# Fitting a Minibinder to the Ribonuclease P Protein

A phenylalanine on a strand, with lysines close by on either side, marked the binding site on the ribonuclease P protein component of *Maridesulfovibrio salexigens*. Variants of an 84-residue minibinder were compared against this site. All structures and effects on binding were computed, and none was checked by experiment.

Target sequence: MSRLSWKKEHKLLRKPEFDLCYEQGKKLFTKSFILFVLCHGSGPSGVRLGLTVSRKKGPAVVRNRIKRVLRSYFRINQEIFQVRADIIIVPKRALDGKTITYALAEKELLPMVGKINKLSCGGE

Starting binder: MSEELRRIVDELEEEESVQALAYSASLSLRRQLPPGMSLEEMFEIVLRWYRRQLAEYGVTMGEIFPEYTAEEIALAMARVIQNQ

Folding the sequences together gives this model.
């Protein structure tokens, strides 16, 4: 059984779930990304990821690279999240999709994990 | 509106992060943004909302969108919402 594959239970799937996260989620900002974070409660490995990458970021190969790097970050790092949350990540214009690496994602997103783990979740 | 401002706002309307913020704003503010509202009225409401987001995080506009003012971002957001 593969724990490293991108699984349905870790993918934000439906429009109402996206909409609720956009409407009520806390907004976090990094140099390259905007995150919309909706916390549902405490618990390890409970993050679902939604991705939006515009055609303006480049051809499909560039867009798929952005998605692959971000999915890999969240797949590998599920266990350091101490909350159950939905997270939508939107690249900013400053992100160069041709040069994005896991190291860049790690540098910018690790501080956000700390902030996300400190969120006061409504299920408490 | 100056030609430079119009060009800037047109560019921002196509920016995916601005579109995401506009969508978030439209859902959060849906009771304050009825259909048919003028762009000027929408702009005032959206700008207030956007400034509240910035203040919550203690960030400046330069840290989020260094090339643009909050007014430019909010105007672009309002146009995105109007065209949804």
């Amino acid at each position: 059984m593969s724990r490293l594959s991108w699984k349905k239970e870790h993918k934000l799937l439906r429009k109402p779930e996206f909409d609720l996260c956009y409407e009520q989620g806390k907004k976090l900002f990094t140099k390259s990304f905007i995150l919309f974070v909706l916390c549902h409660g405490s618990g390890p490995s409970g993050v679902r990821l939604g991705l939006t990458v515009s055609r303006k970021k480049g051809p499909a190969v560039v867009r798929n690279r952005i998605k692959r790097v971000l999915r890999s970050y969240f797949r590998i790092n599920q266990e350091i999240f101490q909350v159950r949350a939905d997270i939508i990540i939107v690249p900013k214009r400053a992100l160069d999709g041709k040069t994005i690496t896991y190291a860049l994602a790690e540098k910018e997103l690790l501080p956000m994990v700390g902030k996300i783990n400190k969120l006061s979740c409504g299920g408490e | 509106m100056s030609e430079e401002l119009r060009r800037i706002v047109d560019e921002l309307e196509e920016e995916e992060s601005v579109q995401a913020l506009a969508y978030s704003a439209s859902l959060s503010l849906r009771r304050q943004l009825p259909p048919g509202m003028s762009l000027e009225e929408m702009f005032e409401i959206v700008l207030r909302w956007y400034r509240r987001q910035l203040a919550e995080y203690g960030v400046t506009m330069g840290e989020i969108f260094p090339e643009y003012t909050a007014e430019e971002i909010a105007l672009a957001m309002a146009r995105v919402i109007q065209n949804q």

Each trial made one or two replacements in the baseline, the best binder up to that point. Replacements were carried forward only when predicted affinity increased.

## The loops and neighboring helices

Trial 1 made the replacement I64V in a binder loop, where isoleucine lay against target F29 and its backbone hydrogen-bonded to target K92. Predicted affinity increased, and V64 entered the baseline. Valine preserved both interactions, while binder Y57 gained contact with target K115. The smaller side chain may have let its neighbors settle differently.

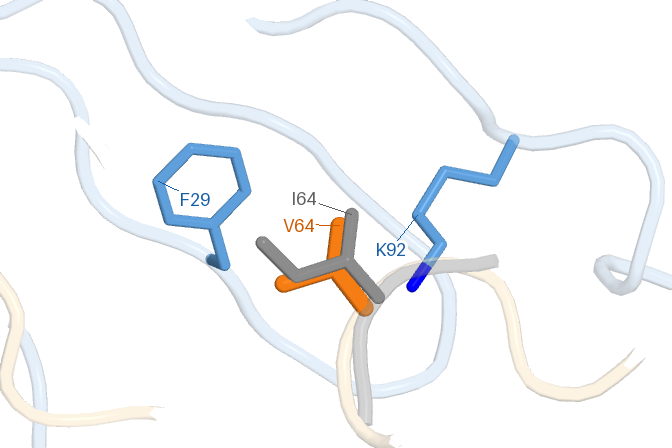
I64V beside target F29 and K92, with the old side chain gray, the new one orange and target residues blue. Dashes in these pictures mark polar contacts in a single prediction; some don't hold up in repeat predictions, and the text doesn't count them.

Trial 2 tested M37T at a loop position with no lasting target contact. Predicted affinity was essentially unchanged. Threonine also stayed clear of the target, which probably explained the indifference.

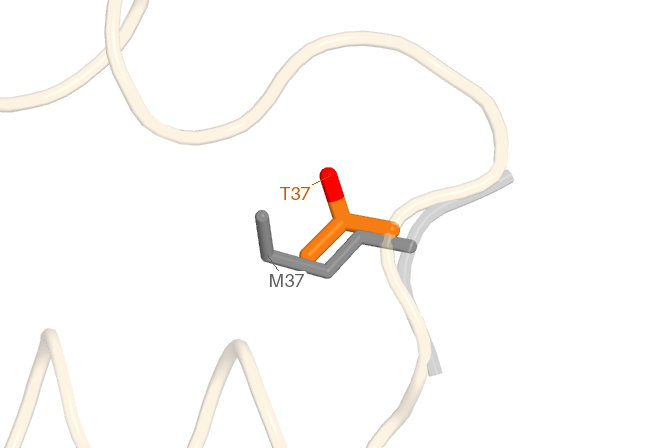
M37T, with no target residue near enough to show.

In trial 3, E15Q replaced a loop glutamate that rested on target R93 and hydrogen-bonded to its backbone. The replacement left predicted affinity about level. Glutamine still touched R93 without the bond, suggesting that the bond added little.

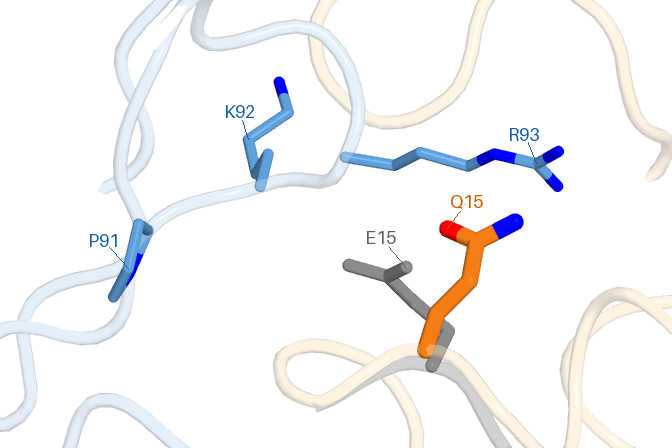
E15Q with target P91, K92 and R93.

Trial 4 introduced Y23N in helix 2, where tyrosine hydrogen-bonded to target K15 and D19 and leaned on D19 and Y22. Predicted affinity decreased. Asparagine kept only the Y22 contact, apparently being too short to reach the polar partners.

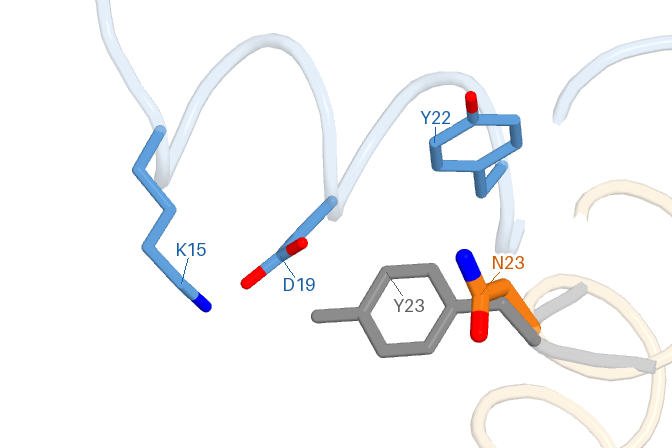
Y23N with target K15, D19 and Y22.

Trial 5 combined E11M in helix 1 with Y57I in helix 3. The glutamate had formed a salt bridge with target R93, while the tyrosine had touched target L28, F29 and K115 and bonded to the F29 backbone. Predicted affinity held steady. Methionine lay against R93 and isoleucine against L28 and F29, so nonpolar contact may have offset the lost polar interactions.

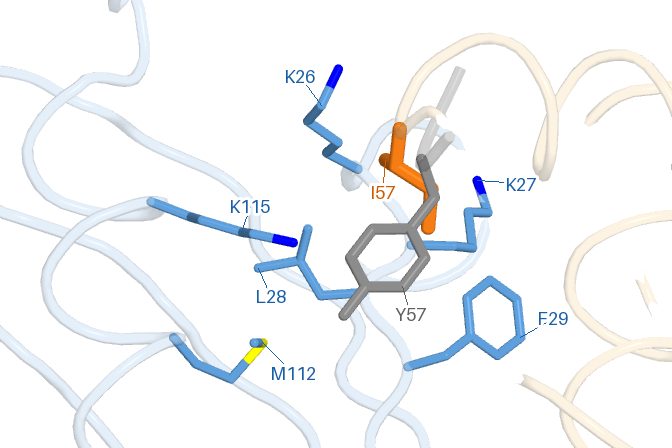
Y57I with target K26, K27, L28, F29, M112 and K115.

Trial 6 made F65V, replacing a loop phenylalanine that sat against target I34 and K92. Little changed in predicted affinity. Valine only grazed target R93, and binder V64 lost its bond to K92, so the ring appeared dispensable.

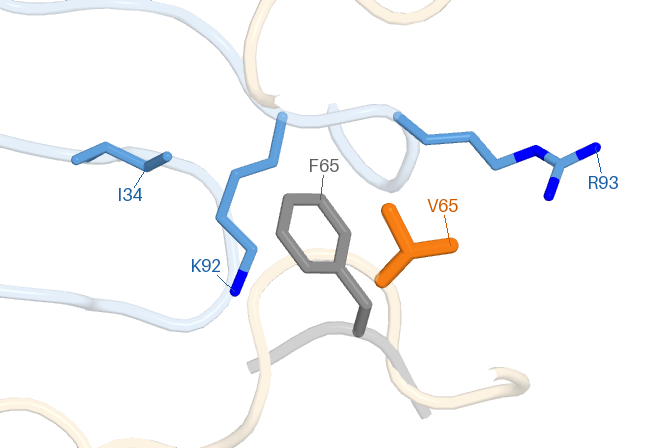
F65V with target I34, K92 and R93.

## Along the binder's second helix

Trial 7 paired E16P with L27R. Binder E16 had hydrogen-bonded to the backbone of target V53 and S54 and also touched V90 and P91, while binder L27 had rested against target D19 and E23. Predicted affinity decreased sharply. The complex could not be modeled reliably, leaving the new contacts unknown. Proline cannot make glutamate's side-chain hydrogen bonds and constrains the backbone, a plausible cause, but this trial did not separate the replacements.

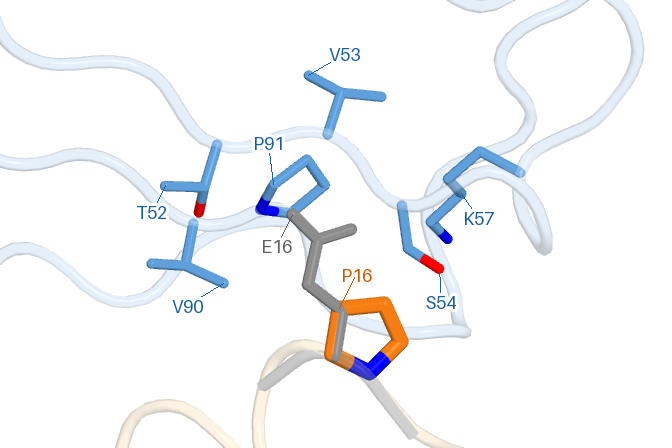
E16P laid onto the earlier design's pose, with target T52, V53, S54, K57, V90 and P91.

Trial 8 changed the same glutamate by E16Q and added F65D, removing the ring beside target I34 and K92. The pair increased predicted affinity, and both were kept. Glutamine bonded to the backbone of target T52 and S54 and stayed against V53, S54 and V90, whereas aspartate found no steady partner. An amide can donate hydrogen bonds as well as accept them, which may suit exposed backbone, and the aspartate may have complemented the basic surroundings. Neither could be credited alone.

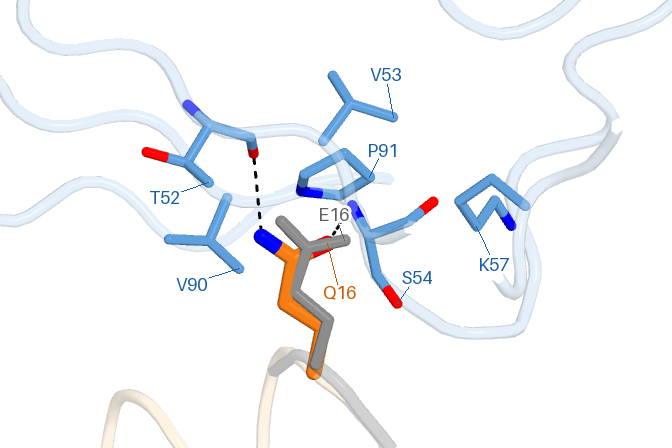
E16Q with target T52, V53, S54, K57, V90 and P91.

In trial 9, L27H replaced the leucine lying across target D19 and E23. A large decrease in predicted affinity followed. Histidine touched only E23, perhaps because its rigid ring fitted the target helix poorly.

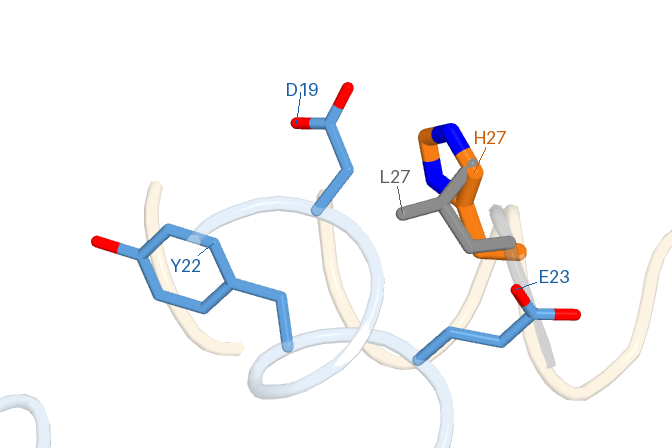
L27H with target D19, Y22 and E23.

Trial 10 tried L27R alone at that leucine, opposite the same acidic pair. Predicted affinity decreased, though less severely. Arginine retained both contacts and added a salt bridge to target E23, so the contacts did not explain the loss.

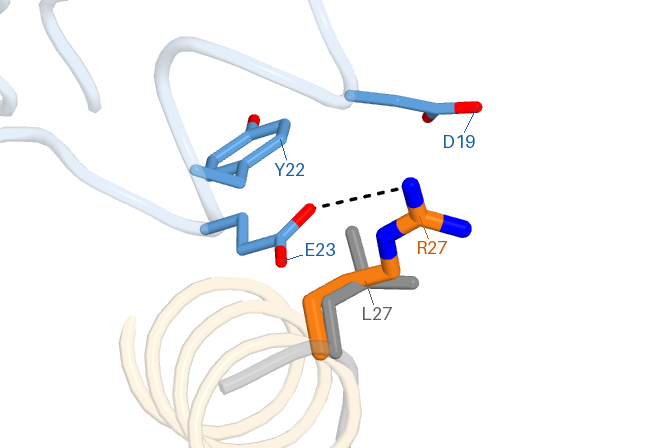
L27R with target D19, Y22 and E23.

## The target's strands and basic loops

Trial 11 made Y57D in helix 3, where tyrosine now touched target K26, L28 and L119. Predicted affinity increased, and D57 joined the baseline. Aspartate lay against target L28 and F29, hydrogen-bonded to the F29 backbone, and engaged target K115 through a salt bridge and a backbone hydrogen bond. A short acid probably suited this spot because it offered polar pairing that isoleucine, in trial 5, could not.

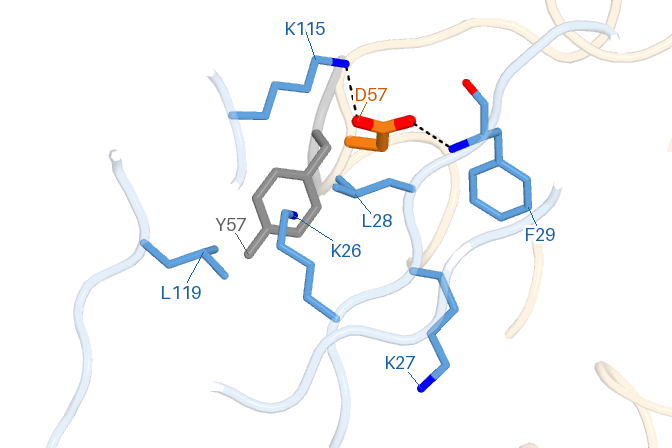
Y57D with target K26, K27, L28, F29, K115 and L119.

Trial 12 tested Y68R at a loop tyrosine that hydrogen-bonded to target R93. This decreased predicted affinity greatly. Arginine made no stable contact, salt bridges from binder E11 and E14 to target R93 and K56 disappeared, and binder V64 left target F29. A positive charge near R93 may have unsettled this whole region.

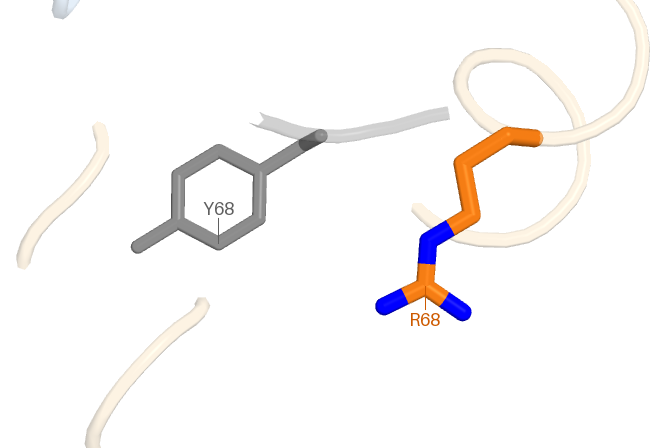
Y68R, with the old binder laid onto the new pose and no target residue near enough to show.

In trial 13, E56N altered a helix 3 residue whose backbone bonded to target K26. Predicted affinity stayed about the same. Asparagine kept that bond, as expected for an interaction needing no particular side chain.

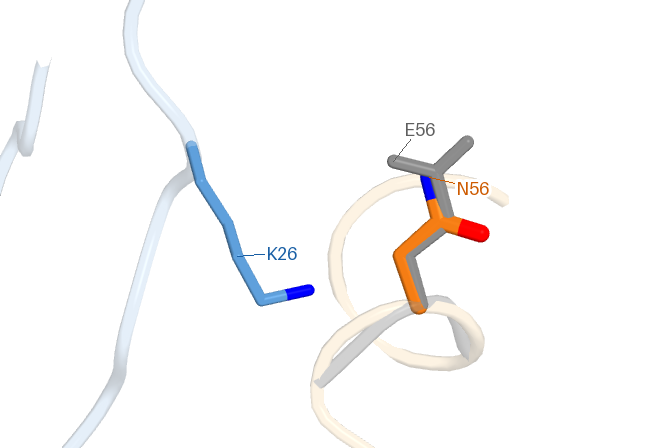
E56N with target K26.

Trial 14 combined L21F, at a helix 2 leucine nestled against target I34 and F36, with D65N, at a loop position lacking steady contact. Together they decreased predicted affinity. Asparagine remained unengaged, while phenylalanine kept leucine's partners and also reached target K27 and F29. Binder Y50 and Q53 lost contact with F29, suggesting crowding by the ring, although the lost charge at position 65 could also have mattered.

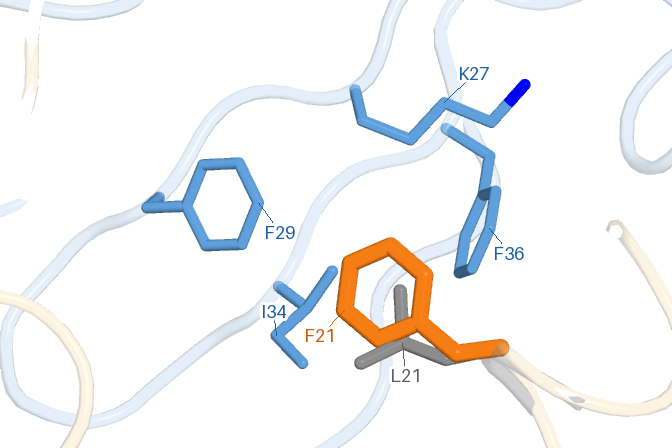
L21F with target K27, F29, I34 and F36.

## Around the charged rim

Trial 15 repeated L27R on the baseline containing D57, with leucine still against target D19 and E23. This time predicted affinity scarcely moved. Arginine again touched both and formed the E23 salt bridge, now also bonding to the D19 backbone. The contrast with trial 10 suggested that its cost depended on the rest of the interface.

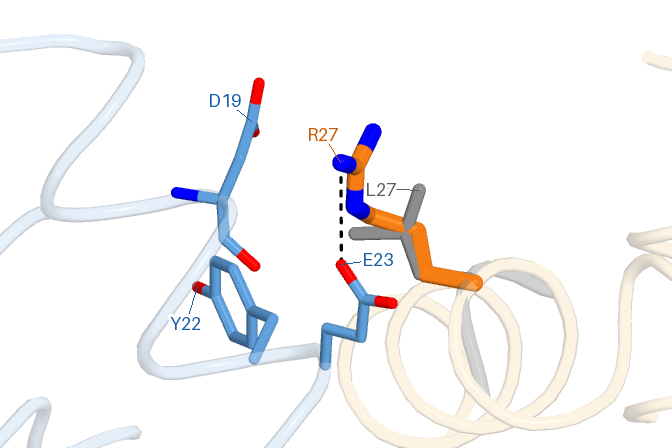
L27R beside target D19, Y22 and E23.

Trial 16 joined L54Y in helix 3 with E67F in a loop. The leucine had touched target F29, and the glutamate had paired with target R93. There was no appreciable change in predicted affinity. Tyrosine maintained the F29 contact and phenylalanine found no lasting partner, so the lost salt bridge was probably minor or compensated.

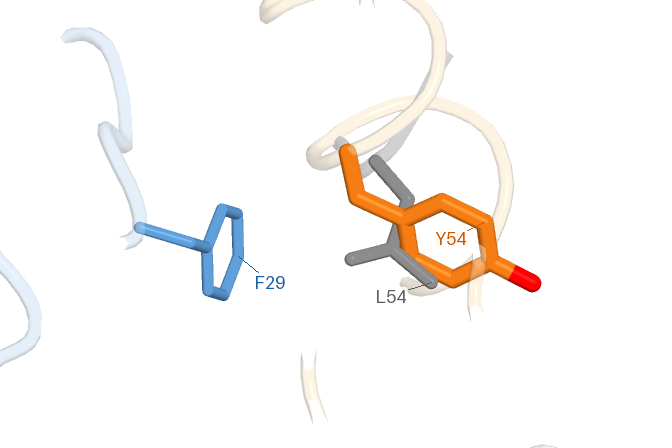
L54Y with target F29.

Trial 17 made E11Q, neutralizing the helix 1 glutamate paired with target R93. Predicted affinity remained similar. Glutamine had no steady contact, but binder E15 and E67 may have supplied enough negative charge nearby.

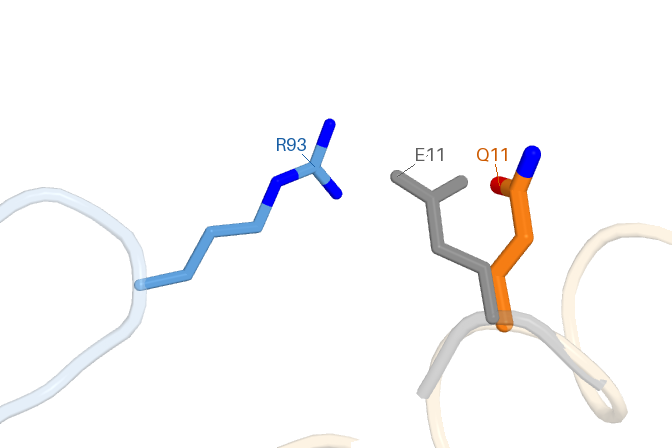
E11Q with target R93.

Trial 18 introduced E56A where the binder backbone bonded to target K26. Predicted affinity was again about level. The bond survived with alanine, supporting the inference that this side chain contributed little.

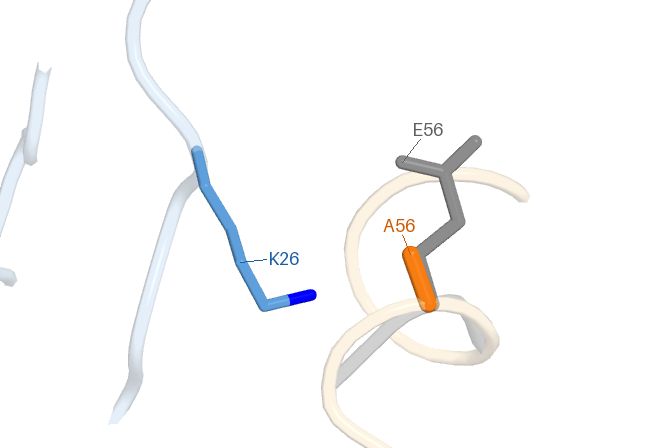
E56A with target K26.

## The interface as a whole

The best design came from trial 11 and carried I64V, E16Q, F65D and Y57D. Its predicted affinity was far higher than that of the start, and its interface was modeled with confidence.

Final binder: MSEELRRIVDELEEEQSVQALAYSASLSLRRQLPPGMSLEEMFEIVLRWYRRQLAEDGVTMGEVDPEYTAEEIALAMARVIQNQ

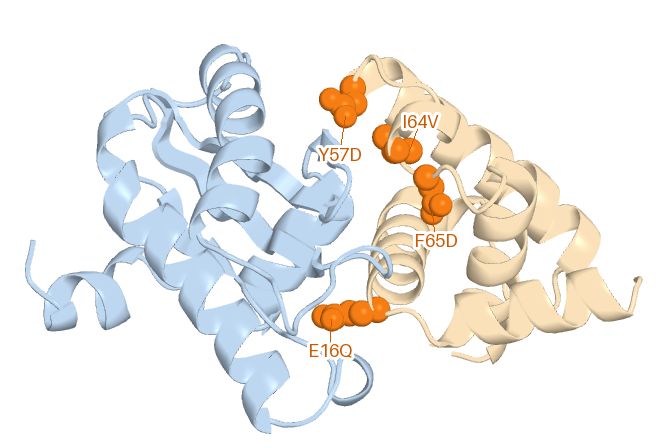
The final complex, with the target pale blue, the binder pale orange and side chains that differ from the start as orange spheres.

The predictions favored a second helix with aliphatic side chains at binder positions 21 and 27, facing target I34 and F36 and target D19 and E23 respectively. They also favored tyrosine at 23, reaching target K15 and D19, and glutamine at 16 against exposed target backbone, at least when accompanied by aspartate at 65. Around target F29, the preferred binder residues were a compact valine at 64 and a short acid at 57 that could pair with target K115. Near target R93, tyrosine at 68 was worth preserving, whereas the acids at binder positions 11, 15 and 67 each appeared replaceable, as did the side chains at 37 and 56.

The modeled results argued against asparagine at binder position 23, histidine at 27 and arginine at 68. They also cast doubt on proline at 16 and phenylalanine at 21, each tested only in a pair. Arginine at 27 at best matched leucine in predicted affinity, despite facing acidic residues.